The target is an aldehyde dehydrogenase from Actinomycetes.

Target sequence: MLMADHIVETTVPVTGVETEQDVVKCLQSLYDEFARLGLGQATFEITDEHTVLYIKHKDSIEPDLEAVDHALRAAGDYSIANT

Starting antibody Fv, numbered sequentially along each chain: VH: QVQLQESGPGLVAPSQSLSITCTVSGFSLTKHDVNWVRQPPGKGLEWLGMILLDGGTTYNSALKSRLSISKDNSKSQVFLKMNSLHTDDTARYYCARSKNLALAYWGQGTTVTVSS VL: DIVLTQSPASLSASVGETVTITCRASGNVYDIFAWYQQKQGKSPQLLVYYAADLADGVPSRFSGSGSGTQYSLKINSLQPDDFGSYYCQHSREPSTFGGGTKLEIK

Predicted starting complex, target first:
């Protein structure tokens, strides 16, 4: 029986994040929210077809995706995909 | 097979201008940013500036008044110009392409010596 | 501008040892942070990006960690090929490098 938190990764498809400069804007906004949300780390992967946000967090903390989406929209024309 | 290669003048006199060309292959300059970095002999790395895929530029704050970065997308070339050279500008000059906000691909560098 | 203070400036270690190199930023860099290895006479090579992600082909004995303003590179079980210079970099505009760490064989 595991007694300690594990670090897990939540994968979030995003819209509008196409360049490394878009990623910088998004990361700045997300990290301002991460202290409030208790989340750990965010990174982005840009592919030929789409961009994915990876959120690393304790499995005991469920990411508030509405708050994540709000932080993306605050940084520019960015959002969680299909919202 | 991303490649970058720098070509420069080798020896330049103080007060003159430096021009270095970075020729790239295996990627499009319309899709990737390119950075310039220099390294004086026996010293560390110094970021000089970058040109974005859309042509925007940013520069090292201490060198901004002397630097100009431009590119020709159709020729796959990026250009570094530095004016008013000092002997302290003697260094190996690199161009590098970013990936994931880090410098994943580097040229071999070209040495520029500023001397009378 | 955000300044990176890298330490130590030089380090002597034996093959098989574990070493840690640190880098402190004067402001938050939002994990837009990388580590490079440079062997004498060669171009720098990317080791770590996003503070903790290994670049392709980098052995798992290298690991990056940290967040905010404090970052570290750890090299477990040093190999002869690991000796050289190491640099940290942040890419929050304008980008800056740390002063470097020369890792020498003891």
């Amino acid at each position: 029986m595991l007694m300690a938190d594990h670090i897990v990764e939540t994968t979030v498809p995003v819209t509008g994040v196409e360049t490394e400069q878009d990623v910088v804007k998004c990361l700045q906004s997300l990290y301002d929210e991460f202290a409030r949300l208790g989340l750990g780390q965010a990174t982005f992967e840009i592919t030929d077809e789409h961009t994915v946000l990876y959120i690393k967090h304790k499995d005991s903390i469920e990411p508030d995706l509405e708050a994540v989406d709000h932080a993306l929209r605050a940084a520019g024309d960015y959002s969680i995909a299909n919202t | 097979q991303v490649q970058l290669q720098e070509s420069g003048p080798g020896l330049v006199a103080p007060s003159q201008s430096l021009s270095i060309t970075c020729t790239v292959s295996g990627f499009s300059l319309t899709k990737h940013d390119v950075n310039w970095v220099r390294q004086p002999p026996g010293k560390g790395l110094e970021w000089l500036g970058m040109i974005l895929l859309d042509g925007g530029t940013t520069y090292n704050s201490a060198l901004k008044s002397r630097l100009s970065i431009s590119k020709d997308n159709s020729k796959s070339q990026v250009f570094l110009k530095m004016n008013s050279l000092h002997t302290d500008d003697t260094a190996r000059y690199y161009c590098a392409r970013s990936k994931n906000l880090a410098l994943a691909y580097w040229g071999q560098g070209t040495t520029v010596t500023v001397s009378s | 501008d955000i300044v990176l203070t890298q330490s130590p400036a030089s380090l002597s270690a034996s093959v098989g040892e574990t070493v840690t190199i640190t880098c402190r930023a004067s402001g938050n860099v939002y994990d837009i942070f990388a580590w490079y290895q440079q062997k004498q006479g060669k171009s720098p090579q990317l080791l770590v990006y996003y503070a903790a992600d290994l670049a392709d082909g980098v052995p798992s004995r290298f690991s990056g960690s940290g967040s905010g303003t404090q970052y570290s590179l750890k090299i477990n079980s040093l190999q002869p090929d690991d000796f050289g210079s190491y640099y940290c970099q942040h890419s929050r505009e304008p980008s800056t490098f740390g002063g470097g760490t020369k890792l020498e064989i003891k």

All structures and binding outcomes here come from prediction rather than experiment.

## Mutant 1: heavy M50->S/S98->V

In the starting parent, heavy M50 grazes target Q21, and heavy S98 hydrogen-bonds to target E20. Replacing both is expected to hurt greatly, and the parent is kept. S50 has no stable contact, while V98 rests against E20 without a hydrogen bond. Placing a nonpolar group beside the carboxylate may be costly, as may shortening the methionine.

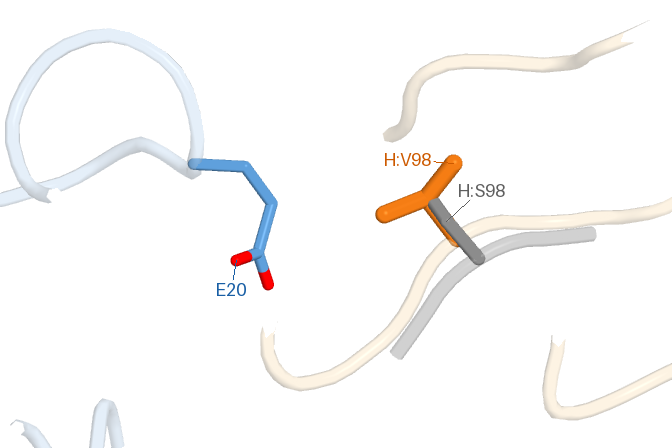
Heavy S98->V beside target E20, with the old side chain in gray, the new one in orange and the target in blue. Here and below, any dashes link polar atoms that lie close in one sampled model; a bond that most other predictions lack is treated as absent in the text.

## Mutant 2: heavy N100->D

Heavy N100 hydrogen-bonds through its backbone to target E20. The mutation is expected to hurt and is dropped. D100 keeps that bond, and the heavy K99 backbone adds another to E20. The likely cost is a new negative charge close to the glutamate.

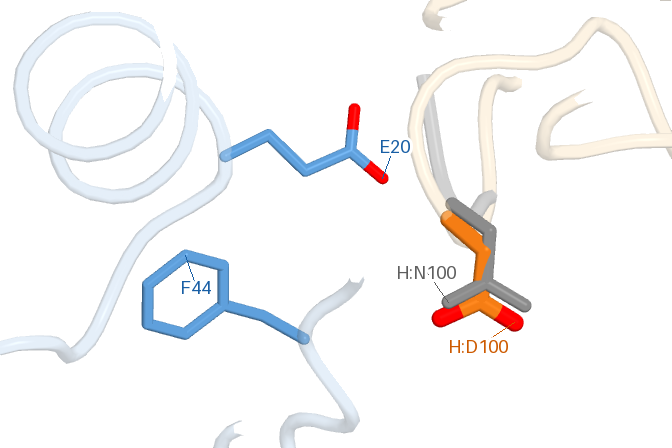
Heavy N100->D with target E20 and F44.

## Mutant 3: heavy L53->A/G56->S

Heavy L53 lies against target T19, whereas heavy G56 has no stable target contact. The pair is expected to make little difference, so the parent stands. Neither new residue holds a contact, which suggests that the packing at T19 contributes little.

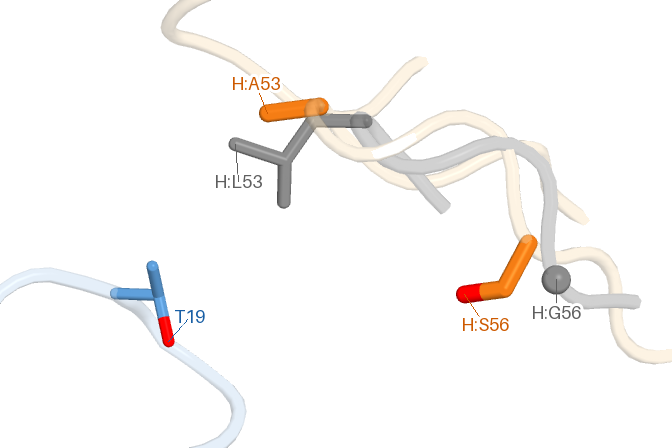
Heavy L53->A/G56->S with target T19.

## Mutant 4: light A52->N/D53->I

Light A52 makes no lasting contact, and its neighbor D53 in CDR-L2 forms a salt bridge with target K56. These mutations are expected to help, and the mutant becomes the parent. N52 hydrogen-bonds to target Q41, while I53 only brushes target T43 and K56. An amide suits the glutamine because both can donate and accept hydrogen bonds. The salt bridge appears dispensable, although the gain cannot be assigned to either mutation alone.

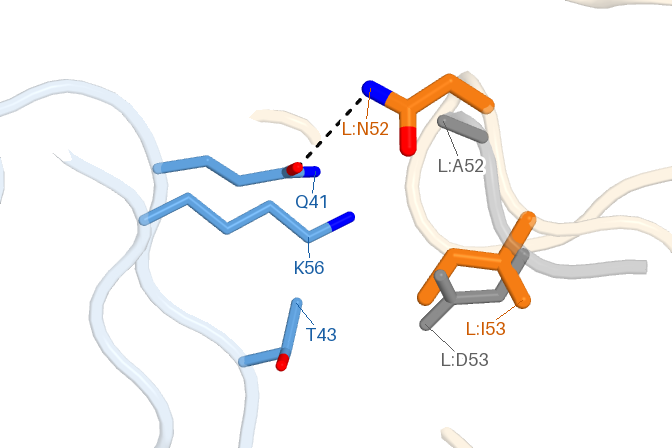
Light A52->N/D53->I with target Q41, T43 and K56.

## Mutant 5: heavy S98->A / light I53->D

Heavy S98 bonds to target E20, and light I53 lightly touches target T43 and K56. Changing both is expected to hurt, and neither mutation is kept. D53 restores the K56 salt bridge, but A98 has no hydroxyl and scarcely reaches E20. The recovered ion pair may fail to offset the lost hydrogen bond, or may itself be unfavorable.

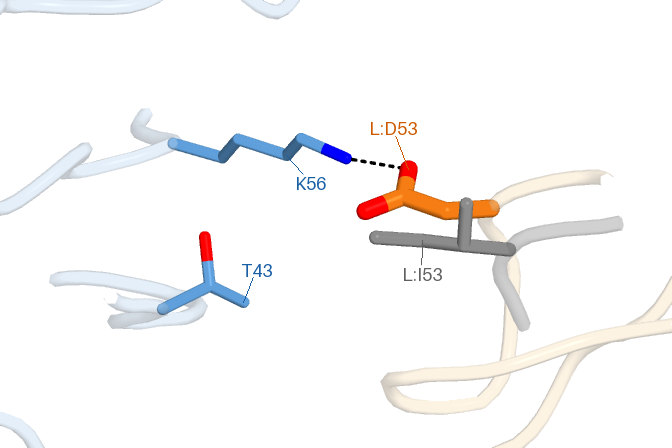
Light I53->D with target T43 and K56.

## Mutant 6: heavy S98->T / light Y30->F

Heavy S98 supplies a hydrogen bond to target E20, while light Y30 packs against target Q28 and Y31. This combination is expected to hurt, leaving the parent in place. F30 preserves the packing, but T98 contacts E20 without bonding to it. Light D31 loses its hydrogen bond and packing with target Y31, which light N28 now touches. Threonine's extra methyl may misalign the hydroxyl, though the CDR-L1 changes could also contribute.

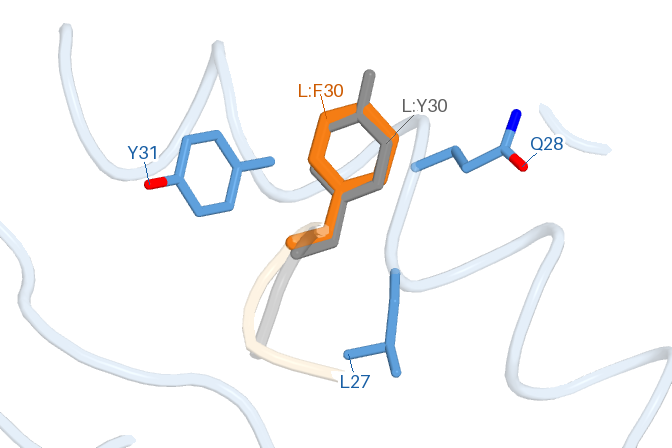
Light Y30->F with target L27, Q28 and Y31.

## Mutant 7: light D31->R/I32->G

Light D31 bonds to and packs against target Y31, and light I32 covers target V24 and L27. The double mutation is expected to hurt severely and is discarded. The prediction yields no reliable binding arrangement, so new contacts cannot be read. Glycine plausibly leaves a hydrophobic patch on the target helix uncovered, and the bulky charge reversal next to it may add to the damage.

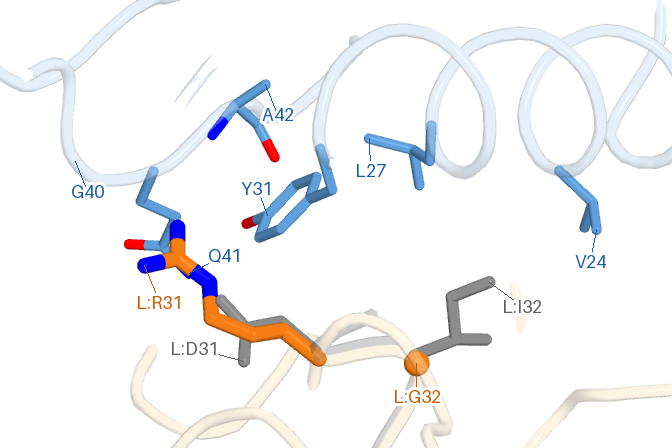
Light D31->R/I32->G laid onto the parent's pose, with target V24, L27, Y31, G40, Q41 and A42.

## Mutant 8: light Y30->V

The ring of light Y30 lies against target Q28 and Y31. Valine is expected to have little effect and is not adopted. V30 retains only the Y31 contact, and light D31 loses its interactions with that tyrosine. Meanwhile, light N28 packs against target Y31 and light R92 against target Q28. Neighbors apparently compensate, so the ring seems unnecessary.

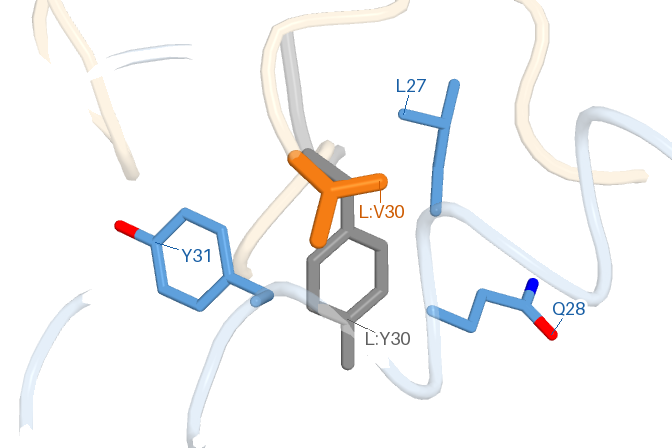
Light Y30->V with target L27, Q28 and Y31.

## Mutant 9: heavy L101->G / light N52->L

Heavy L101 in CDR-H3 packs against target E20, V23 and V24 and bonds to E20 through its backbone. Light N52 bonds to target Q41. Together the mutations are expected to hurt badly, and the parent is retained. The complex can no longer be placed with confidence. Removing a hydrophobic anchor and a polar partner at once could explain this, but their shares are unknown.

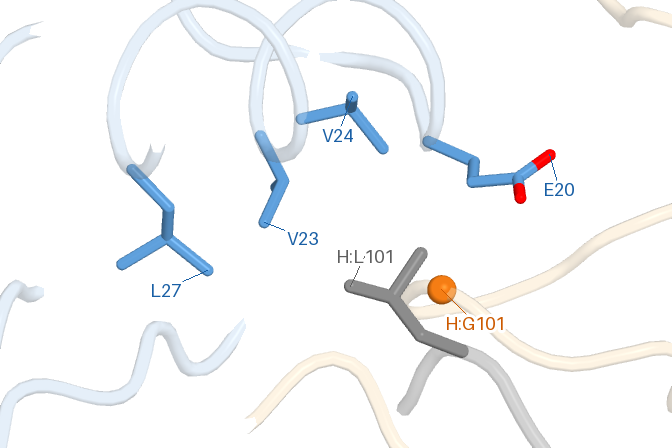
Heavy L101->G with target E20, V23, V24 and L27.

## Mutant 10: heavy S98->T / light N52->A

Heavy S98 and light N52 hydrogen-bond to target E20 and Q41, respectively. Mutating both is expected to hurt greatly, so the parent carries on. This time T98 keeps the E20 bond, while A52 has no stable contact. The lost Q41 bond is the visible suspect, although threonine also appears in mutant 6 and may carry its own cost.

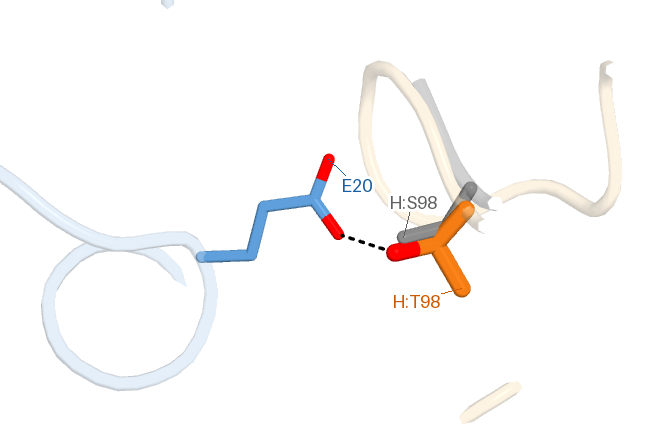
Heavy S98->T with target E20.

## Mutant 11: light R92->D

Light R92 in CDR-L3 hydrogen-bonds to target Q28. The charge reversal is expected to help, and it passes into the new parent. D92 only grazes target V24 and Q28, so the contacts do not explain the gain. A shorter side chain may simply be easier to accommodate beside the helix.

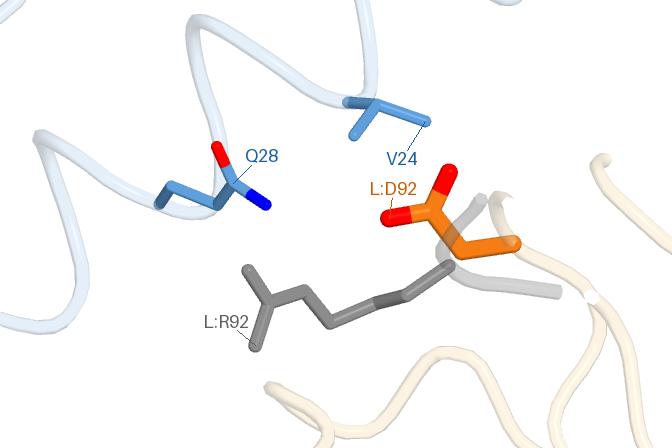
Light R92->D with target V24 and Q28.

## Mutant 12: heavy L52->G / light Y30->F

Heavy L52 rests on target Q21, and light Y30 on target Q28 and Y31. Little change is expected from this pair, and the parent stays. G52 loses its contact and the heavy K99 backbone no longer bonds to target E20, while F30 packs as tyrosine does. Neither the leucine nor the tyrosine hydroxyl seems essential, which points toward heavy S98->T as the problem in mutant 6.

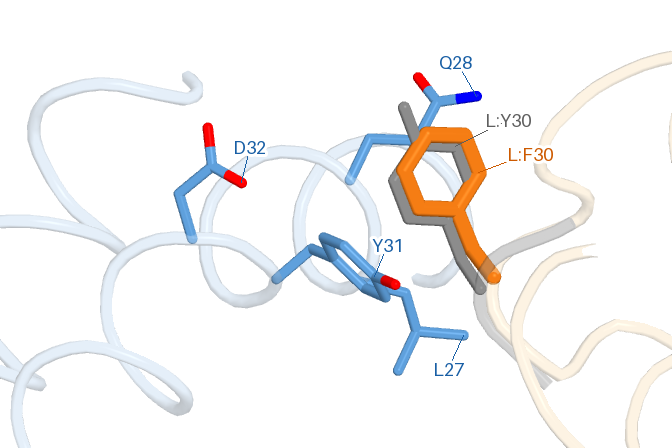
Light Y30->F with target L27, Q28, Y31 and D32.

## Mutant 13: heavy N100->G / light I32->L

The heavy N100 backbone bonds to target E20, and light I32 packs against target V24 and L27. These mutations are expected to hurt severely and are set aside. L32 keeps both contacts, but G100 has none that persists. Heavy K99 also loses its backbone bond to E20, and heavy L101 its packing on V24. Glycine may loosen CDR-H3, though leucine's different shape could also disturb the shared V24 surface.

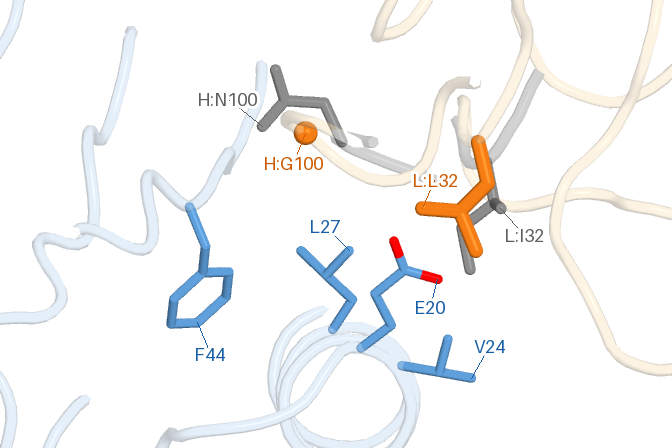
Heavy N100->G and light I32->L with target E20, V24, L27 and F44.

## Mutant 14: heavy L52->R/T58->P

In CDR-H2, heavy L52 packs against target Q21, while heavy T58 has no stable contact. The pair is expected to help, and both mutations carry forward. R52 still packs against Q21, P58 makes no lasting contact, and the heavy K99 bond to target E20 disappears. These contacts do not account for the gain. Arginine may complement the acidic surface around E20, or proline may stiffen the local backbone.

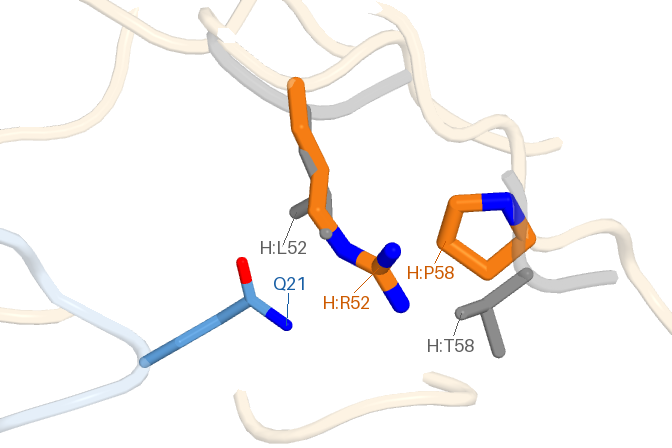
Heavy L52->R/T58->P with target Q21.

## Mutant 15: light D31->I

In the current parent, light D31 hydrogen-bonds to target Q41. Isoleucine is expected to hurt and is not kept. I31 packs against target Y31 and Q41, light Y30 gains a bond to target D32, and light Y50 gains packing on target F44. However, light N28 leaves target Y31, and light N52 loses a bond to target K56. The added contacts apparently cannot replace the polar network around Q41 and K56.

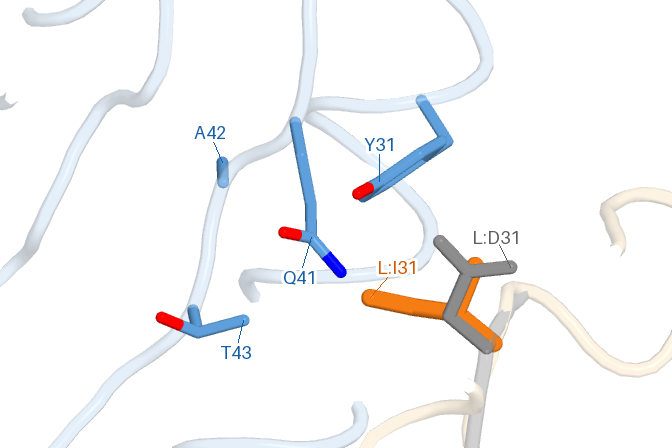
Light D31->I with target Y31, Q41, A42 and T43.

## Mutant 16: heavy R52->L / light N52->D

Heavy R52 lies against target Q21, and light N52 bonds to both target Q41 and K56. A large loss is expected here, so the parent is unchanged. Heavy L52 keeps the Q21 contact, but light D52 only skims its two partners, and light D31 loses its Q41 bond. Aspartate lacks the amide's hydrogen-bond donor and may repel nearby D31. Removing the arginine could also contribute.

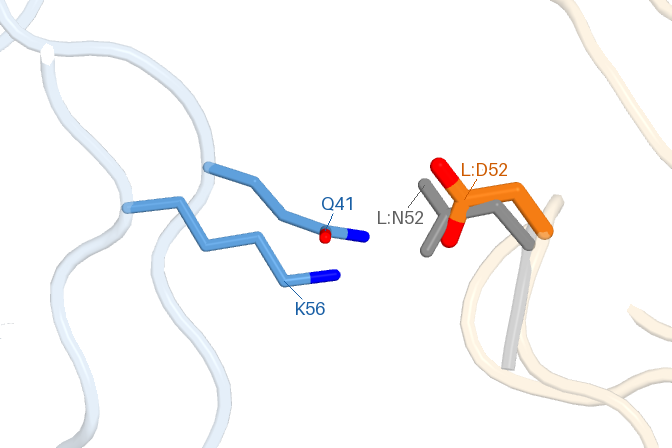
Light N52->D with target Q41 and K56.

## Mutant 17: heavy L53->Y/L101->I

Heavy L53 touches target T19, while heavy L101 packs against target E20, V23 and V24 and makes a backbone bond to E20. The pair is expected to hurt and is dropped. Both new residues preserve these contacts, and only the bond from light D31 to target Q41 disappears. The cause is unclear, though isoleucine's branching or tyrosine's bulk may fit less well.

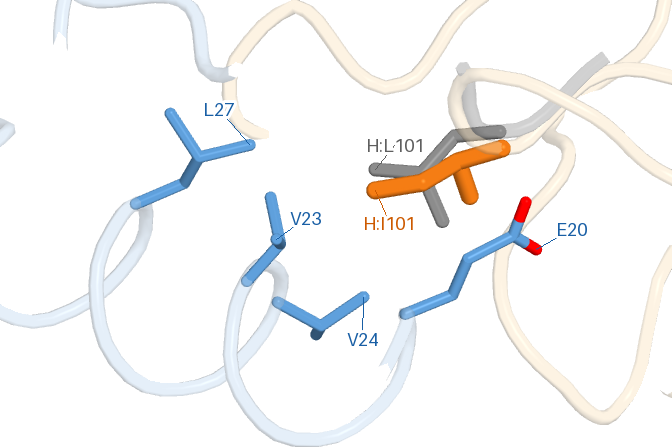
Heavy L101->I with target E20, V23, V24 and L27.

## Mutant 18: heavy L53->S

Heavy L53 packs against target T19. Serine is expected to make little difference, and the parent remains. S53 hardly reaches T19, light D92 gains a bond to target Q28, and light D31 loses its bond to target Q41. As in mutant 3, a small residue is tolerated here, and the D31 bond seems not to be decisive by itself.

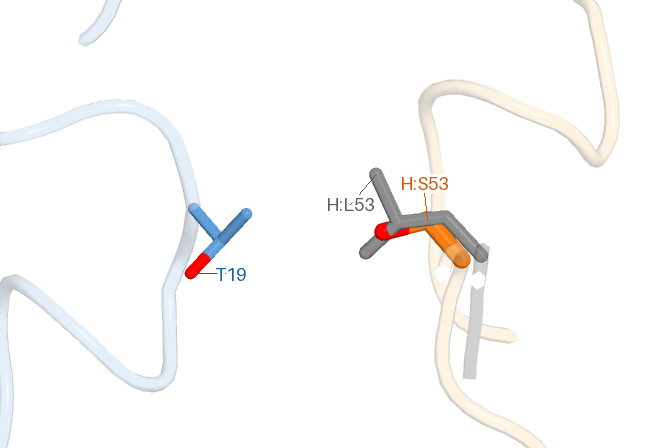
Heavy L53->S with target T19.

## The final design and the target's preferences

Mutant 14 is the best design, carrying heavy L52->R/T58->P and light A52->N/D53->I/R92->D. It is predicted to bind far better than the starting Fv, with a confidently modelled interface.

Final sequence: VH: QVQLQESGPGLVAPSQSLSITCTVSGFSLTKHDVNWVRQPPGKGLEWLGMIRLDGGTPYNSALKSRLSISKDNSKSQVFLKMNSLHTDDTARYYCARSKNLALAYWGQGTTVTVSS VL: DIVLTQSPASLSASVGETVTITCRASGNVYDIFAWYQQKQGKSPQLLVYYANILADGVPSRFSGSGSGTQYSLKINSLQPDDFGSYYCQHSDEPSTFGGGTKLEIK

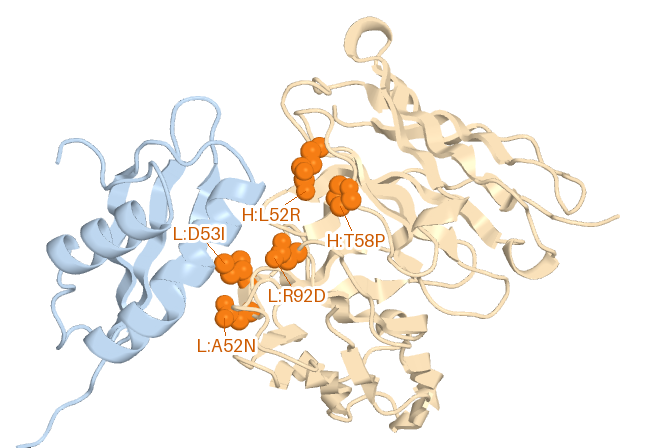
The final complex, with the target in pale blue, the binder in pale orange and side chains that differ from the start as orange spheres.

On the target helix, the predictions favor a small hydroxyl at heavy S98 and an intact backbone at heavy N100 and L101 to bond with target E20. They also favor the aliphatic side chains of heavy L101 and light I32 over target V23, V24 and L27. Glycine at heavy 100, heavy 101 or light 32 is best avoided, though each appears only alongside another mutation. Added negative charge at heavy 100 is disfavored on its own.

On the target strands, the predictions favor a neutral amide at light 52 to bond with target Q41 and K56, supported by light D31 rather than a hydrophobic residue. Every mutant that replaces light N52 fares far worse, although each carries a second mutation. Light Y50, never varied, bonds to target Q41 and F44 and packs against T43. A salt bridge to K56 appears unnecessary.

Around the edge, the predictions favor aspartate over arginine at light 92, and heavy R52 together with P58. Light 30 tolerates phenylalanine or valine, and heavy 53 tolerates small residues, making these the safer positions to vary.